Interviewer: What is the target?

Designer: A DUF4224 domain-containing protein from Betaproteobacteria, or possibly one domain of it. The site spans helices and neighbouring loops.

Interviewer: The target sequence is: MTPWLSQDEIDDLCDPLTQHAAQLRFIRRLGVTVGEKPNGAPLVMRAHFEETMNPAGKKRPPAKCTPNSAGLRLAYSKG

The starting binder, a nanobody, is: EVQLVESGGGLVQAGGSLRLSCVASGIGANLYAMAWYRQPPGNERDWVATIVGKMLLYADSVKGRFTVSRDNAKNTLYLQMNSLEPEDTATYYCWDFLNNIWGQGTLVTVSS

Predicted structure:
Amino acid sequence: MTPWLSQDEIDDLCDPLTQHAAQLRFIRRLGVTVGEKPNGAPLVMRAHFEETMNPAGKKRPPAKCTPNSAGLRLAYSKG
Amino acid sequence: EVQLVESGGGLVQAGGSLRLSCVASGIGANLYAMAWYRQPPGNERDWVATIVGKMLLYADSVKGRFTVSRDNAKNTLYLQMNSLEPEDTATYYCWDFLNNIWGQGTLVTVSS
Repeated sequence: MTPWLSQDEIDDLCDPLTQHAAQLRFIRRLGVTVGEKPNGAPLVMRAHFEETMNPAGKKRPPAKCTPNSAGLRLAYSKG
Repeated sequence: EVQLVESGGGLVQAGGSLRLSCVASGIGANLYAMAWYRQPPGNERDWVATIVGKMLLYADSVKGRFTVSRDNAKNTLYLQMNSLEPEDTATYYCWDFLNNIWGQGTLVTVSS
């Protein structure tokens, strides 16, 4: 399992955008840090994406129970 | 400017079901990247579910019981809540990732 989102996950996230440049622009609009793979496809680190999609857990100063470590894991579904 | 308004909250008995709505309005409103959160009485806001494009994510505590969906024709995000438990009692909020805006919340009370 890679530490970055698969191309299938990127395609689901950006549906119906299929062009890499369009996908990159959209991911940046979500507030997610995105790089480029050598082929131009979006590179998104999984941990960063999960933190961004769960804003309640992303920067709480008291490091008590973190929702993203308990609640976000492995909850994907495909439509 | 974009506004989000939740509705559909109320009092329901444990084991029951409820559907919440979140209507987005204003110039630039859309439902492409949305989430539901809840704030139990006296506690901090907890994440419930996220929908971005075709990607759906659920908190473990609600997986299998809650379903998020959207109706783009009505600019309405839904949260279908089944098999409700007293621990689901909270004010539920919708969140828009693209516009960085919260709704005002709708209260759900689950009694035993």

How should I read the results?

Designer: Structures and effects on binding are all computed predictions, not measurements. Numbering is sequential along each chain, with no antibody scheme. Every mutation is in the binder, and each variant is compared with the parent, the best design so far.

Interviewer: What does Val52Tyr do, in CDR2?

Designer: Val52 rests against the target's Leu13, Phe26 and Leu30. Tyrosine is expected to hurt. The variant has no reliable pose, perhaps because the ring is too bulky for that hydrophobic patch.

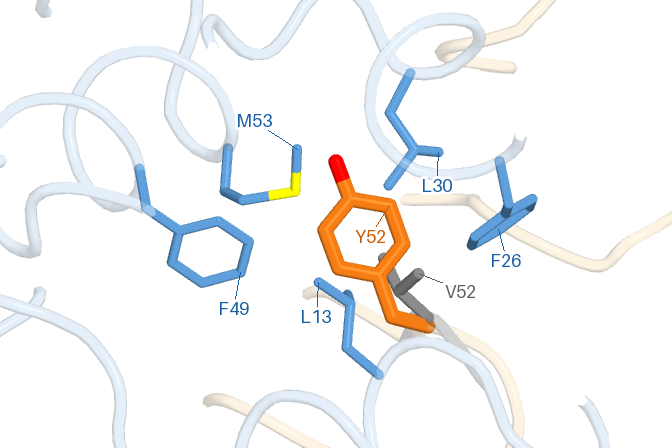
Val52Tyr near Leu13, Phe26 and Leu30, with the old side chain gray, the new one orange and target residues blue. Dashes in these pictures mark polar contacts in a single prediction; a bond that most other predictions lack is treated as absent in the text.

Interviewer: And Leu56Glu?

Designer: Leu56 has no steady contact with the target. The mutation is expected to make little difference, though the variant's pose is uncertain. The parent stays.

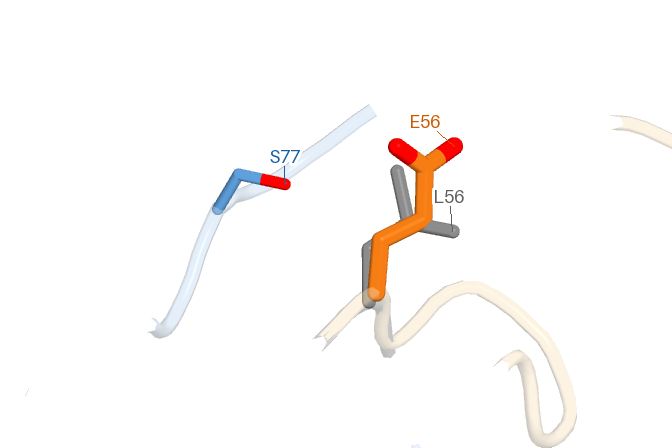
Leu56Glu with the target's Ser77.

Interviewer: What about Gly53Asn together with Asn100Arg?

Designer: Gly53 only grazes the target's Asp12, Leu13 and Asp15, and Asn100, in CDR3, has no lasting contact. The pair is expected to help and becomes the parent. In a shifted pose, Asn53 hydrogen-bonds to the target backbone at Leu13 and Asp15, and Arg100 does so at Arg29. Both plausibly satisfy exposed backbone groups, but neither can be credited alone.

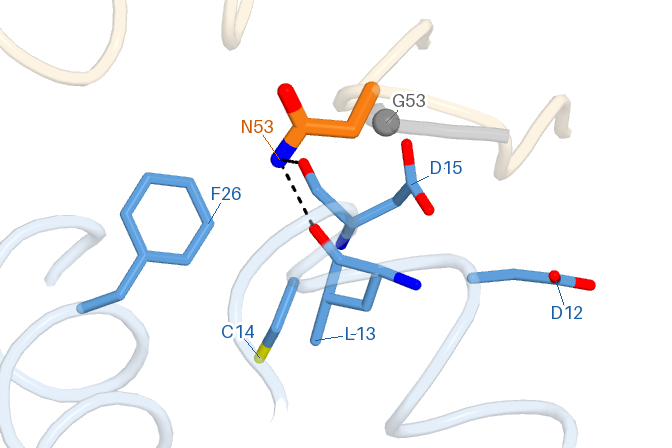
Gly53Asn beside the target's Asp12, Leu13, Cys14 and Asp15.

Interviewer: How does Met55Tyr fare?

Designer: Met55 lies against the target's Glu9, Asp12, Leu13 and Phe49. Tyrosine is expected to help, so it carries forward. The pose shifts while those partners stay the same. A broad, rigid ring may cover Leu13 and Phe49 better than a flexible chain.

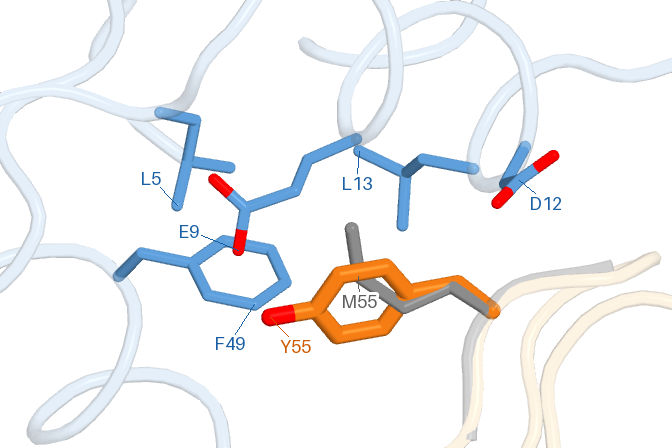
Met55Tyr with the target's Glu9, Asp12, Leu13 and Phe49.

Interviewer: And Tyr55Lys?

Designer: That replaces the ring covering those residues, and is expected to hurt badly. No dependable pose emerges. Lysine might seem suited to the target's Glu9 and Asp12, but hydrophobic packing probably matters more here.

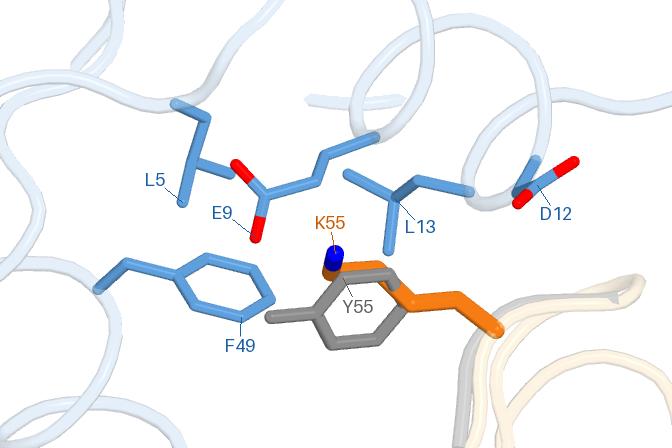
Tyr55Lys with the target's Glu9, Asp12, Leu13 and Phe49.

Interviewer: What happens with Asn53Asp?

Designer: Asn53 bonds to the target backbone at Leu13 and Asp15. Despite its similar shape, aspartate is expected to hurt severely, and the pose becomes uncertain. It cannot donate hydrogen bonds as the amide can, and the target's Asp12 and Asp15 may repel it.

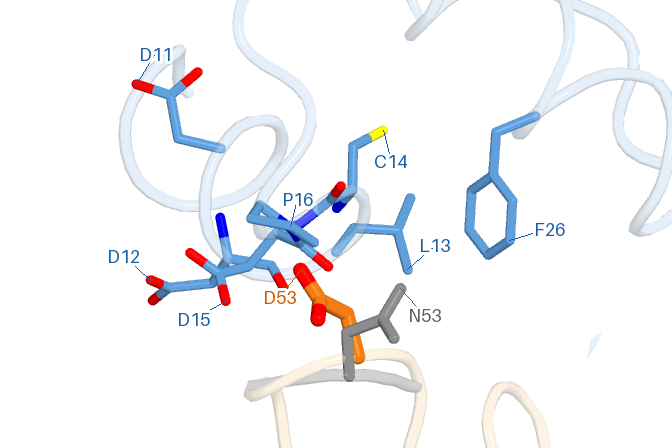
Asn53Asp near the target's Asp12, Leu13 and Asp15.

Interviewer: In CDR3, what about Leu98Glu?

Designer: Leu98 leans on the target's Phe26 and Arg29. This mutation is expected to hurt. Glu98 forms a salt bridge with Arg29, but the Phe26 contact goes, and the binder's Val52 loses the target's Leu30. An exposed ion pair apparently does not repay the lost packing.

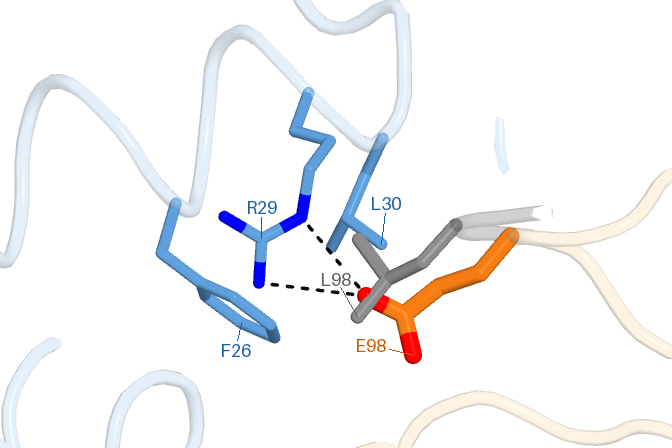
Leu98Glu with the target's Phe26, Arg29 and Leu30.

Interviewer: How about Val52Thr?

Designer: Val52 still sits on the target's Leu13, Phe26 and Leu30. Threonine is expected to hurt greatly, and the binder cannot be placed with confidence. Since the two are nearly the same size, the likely problem is a hydroxyl in nonpolar surroundings.

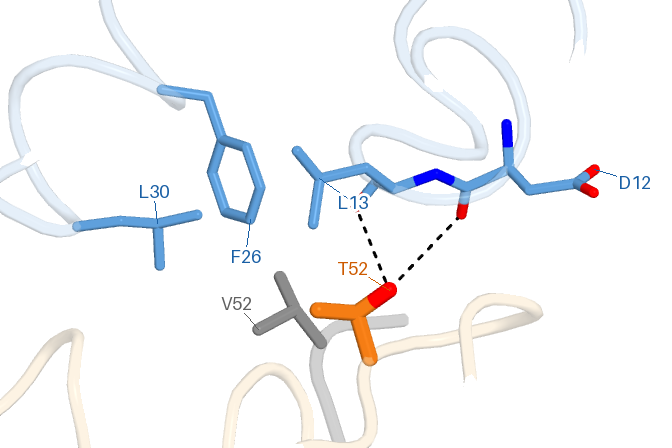
Val52Thr facing the target's Leu13, Phe26 and Leu30.

Interviewer: And Asn53Lys?

Designer: It replaces the amide bonded to the target's Leu13 and Asp15, and is expected to hurt badly. Lys53 keeps a bond to the Asp15 backbone and reaches Cys14 and Phe26, but loses the Leu13 bond. The pose shifts, and the binder's Arg100 releases the target's Arg29. With both charges disfavored, the position seems to suit a compact, neutral amide.

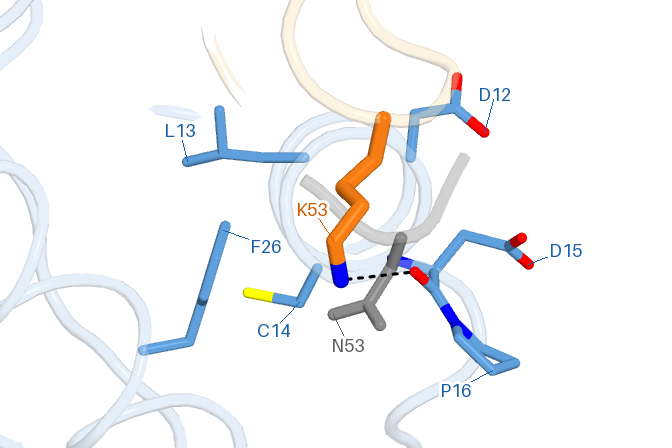
Asn53Lys with the target's Leu13, Cys14, Asp15 and Phe26.

Interviewer: What does Phe97His do?

Designer: Phe97 touches the target's Met53. Histidine is expected to help, giving a new parent. It keeps that contact and adds packing and a backbone hydrogen bond at the target's Leu30, though the shifted pose loses the binder's Arg100 bond. A ring that can both pack and hydrogen-bond may fit better here.

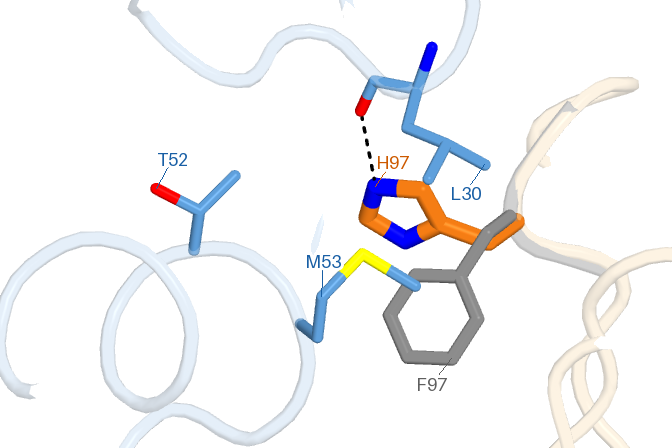
Phe97His with the target's Leu30, Thr52 and Met53.

Interviewer: What about Tyr55Ser?

Designer: Tyr55 still covers the target's Glu9, Asp12, Leu13 and Phe49. Serine is expected to hurt heavily, with no trustworthy pose. It retains a hydroxyl but presumably offers too little surface to Leu13 and Phe49.

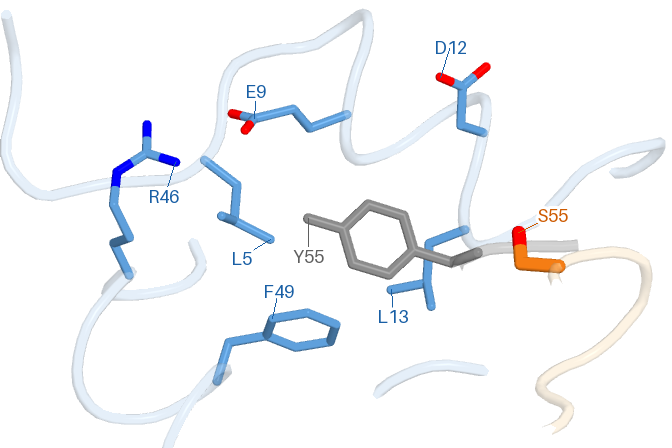
Tyr55Ser near the target's Glu9, Asp12, Leu13 and Phe49.

Interviewer: And Val52His combined with Ile101Tyr?

Designer: In this parent, Val52 contacts the target's Leu13 and Phe26, while Ile101 has no steady partner. Together the mutations are expected to hurt severely, leaving the pose unresolved. A polar ring at 52 is the likelier cause, given that position's sensitivity, but the effects cannot be separated.

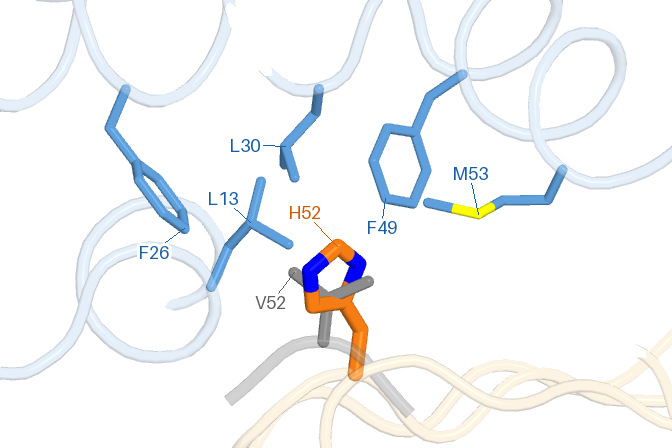
Val52His with the target's Leu13, Phe26 and Leu30.

Interviewer: How does Val52Met compare?

Designer: It replaces the same valine on Leu13 and Phe26, and it too is expected to hurt greatly. Again there is no reliable pose. Methionine is nonpolar, so the patch probably needs valine's short, branched shape as well as its hydrophobicity.

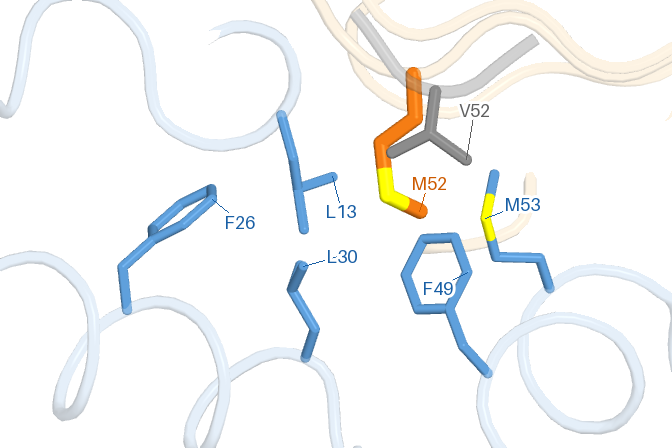
Val52Met with the target's Leu13, Phe26 and Leu30.

Interviewer: What about Lys54His?

Designer: Lys54 makes a backbone-to-backbone hydrogen bond with the target's Asp12 and a salt bridge with Asp15, and lies against both. Histidine is expected to hurt badly, and its placement is unclear. Shorter and mostly uncharged, it probably cannot sustain the salt bridge.

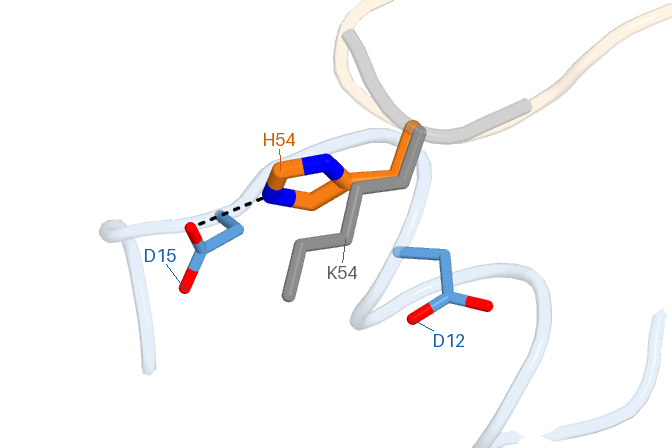
Lys54His beside the target's Asp12 and Asp15.

Interviewer: And Leu57Ser?

Designer: Leu57 just brushes the target's Glu50 and Asn54. Serine is expected to help greatly, and this variant becomes the parent. Ser57 hydrogen-bonds to Asn54 as the pose shifts. The binder's framework Tyr37 and Trp47 gain packing on the target's Pro55, and its Thr50 bonds to the target's Met53 backbone, although Tyr55 leaves the target's Glu9. A small polar side chain may let this loop of the target settle closer.

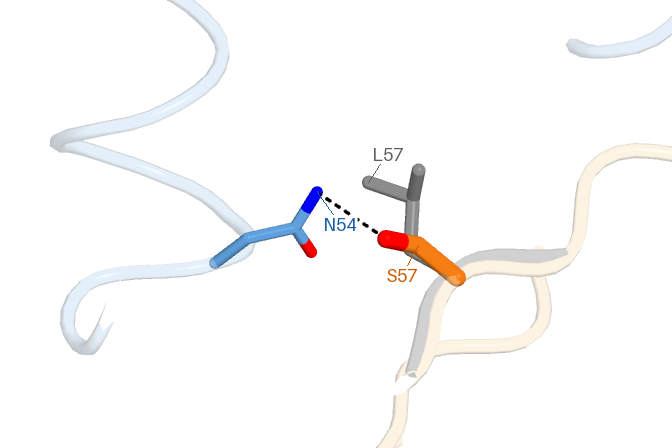
Leu57Ser with the target's Asn54.

Interviewer: What does His97Ser do?

Designer: By now His97 contacts only the target's Met53. Serine is expected to hurt substantially. It still touches Met53 and even bonds to its backbone, but the binder adopts a different pose. The contacts alone do not explain the loss; a ring here may help hold the orientation.

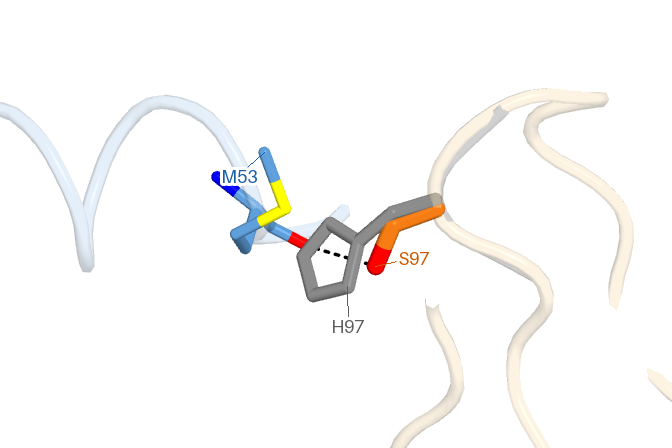
His97Ser with the target's Met53.

Interviewer: And Ile101Leu?

Designer: Ile101 makes no persistent target contact. Leucine is expected to leave binding about the same, so the parent stays. The pose shifts, but Leu101 finds no steady partner either.

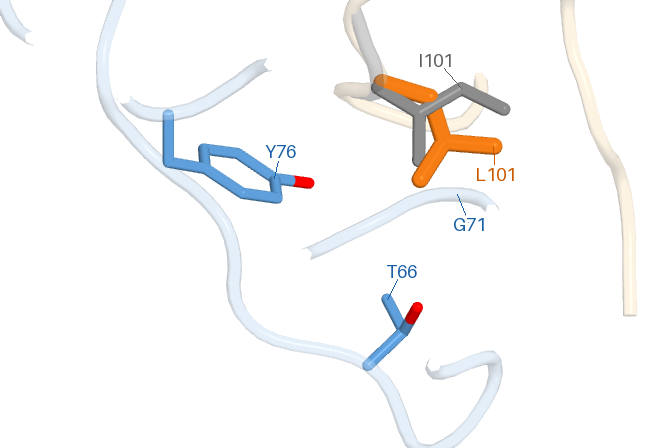
Ile101Leu with the target's Thr66, Gly71 and Tyr76.

Interviewer: Which design is best overall?

Designer: The one carrying Gly53Asn, Met55Tyr, Leu57Ser, Phe97His and Asn100Arg. It is predicted to bind far better than the start, with a confidently modelled interface.

Its sequence is: EVQLVESGGGLVQAGGSLRLSCVASGIGANLYAMAWYRQPPGNERDWVATIVNKYLSYADSVKGRFTVSRDNAKNTLYLQMNSLEPEDTATYYCWDHLNRIWGQGTLVTVSS

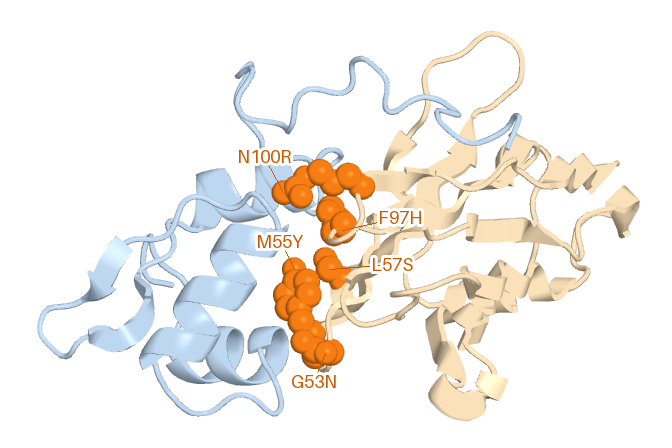
The final complex, with the target pale blue, the binder pale orange and side chains that differ from the start as orange spheres.

Interviewer: What does this target want from a binder?

Designer: The predictions favor hydrophobic packing edged by polar contacts, much of it from CDR2. Val52 and Leu98 cover the target's patch around Leu13, Phe26 and Leu30, while the aromatic Tyr55 covers Leu13 and Phe49. Along the target's acidic stretch, they favor a neutral amide at binder position 53 for backbone bonds and a lysine at 54 for Asp15.

At the target's Met53 to Pro55, they favor a small hydroxyl at binder position 57 and a polar ring at 97, supported by the binder's Thr50, Tyr37 and Trp47. Arg100 bonds to the target's Arg29 backbone in the final model, but its own contribution is unclear.

The predictions argue against larger or polar residues at binder position 52, charge at 53, histidine at 54, lysine or serine at 55, serine at 97, and trading Leu98's packing for a salt bridge.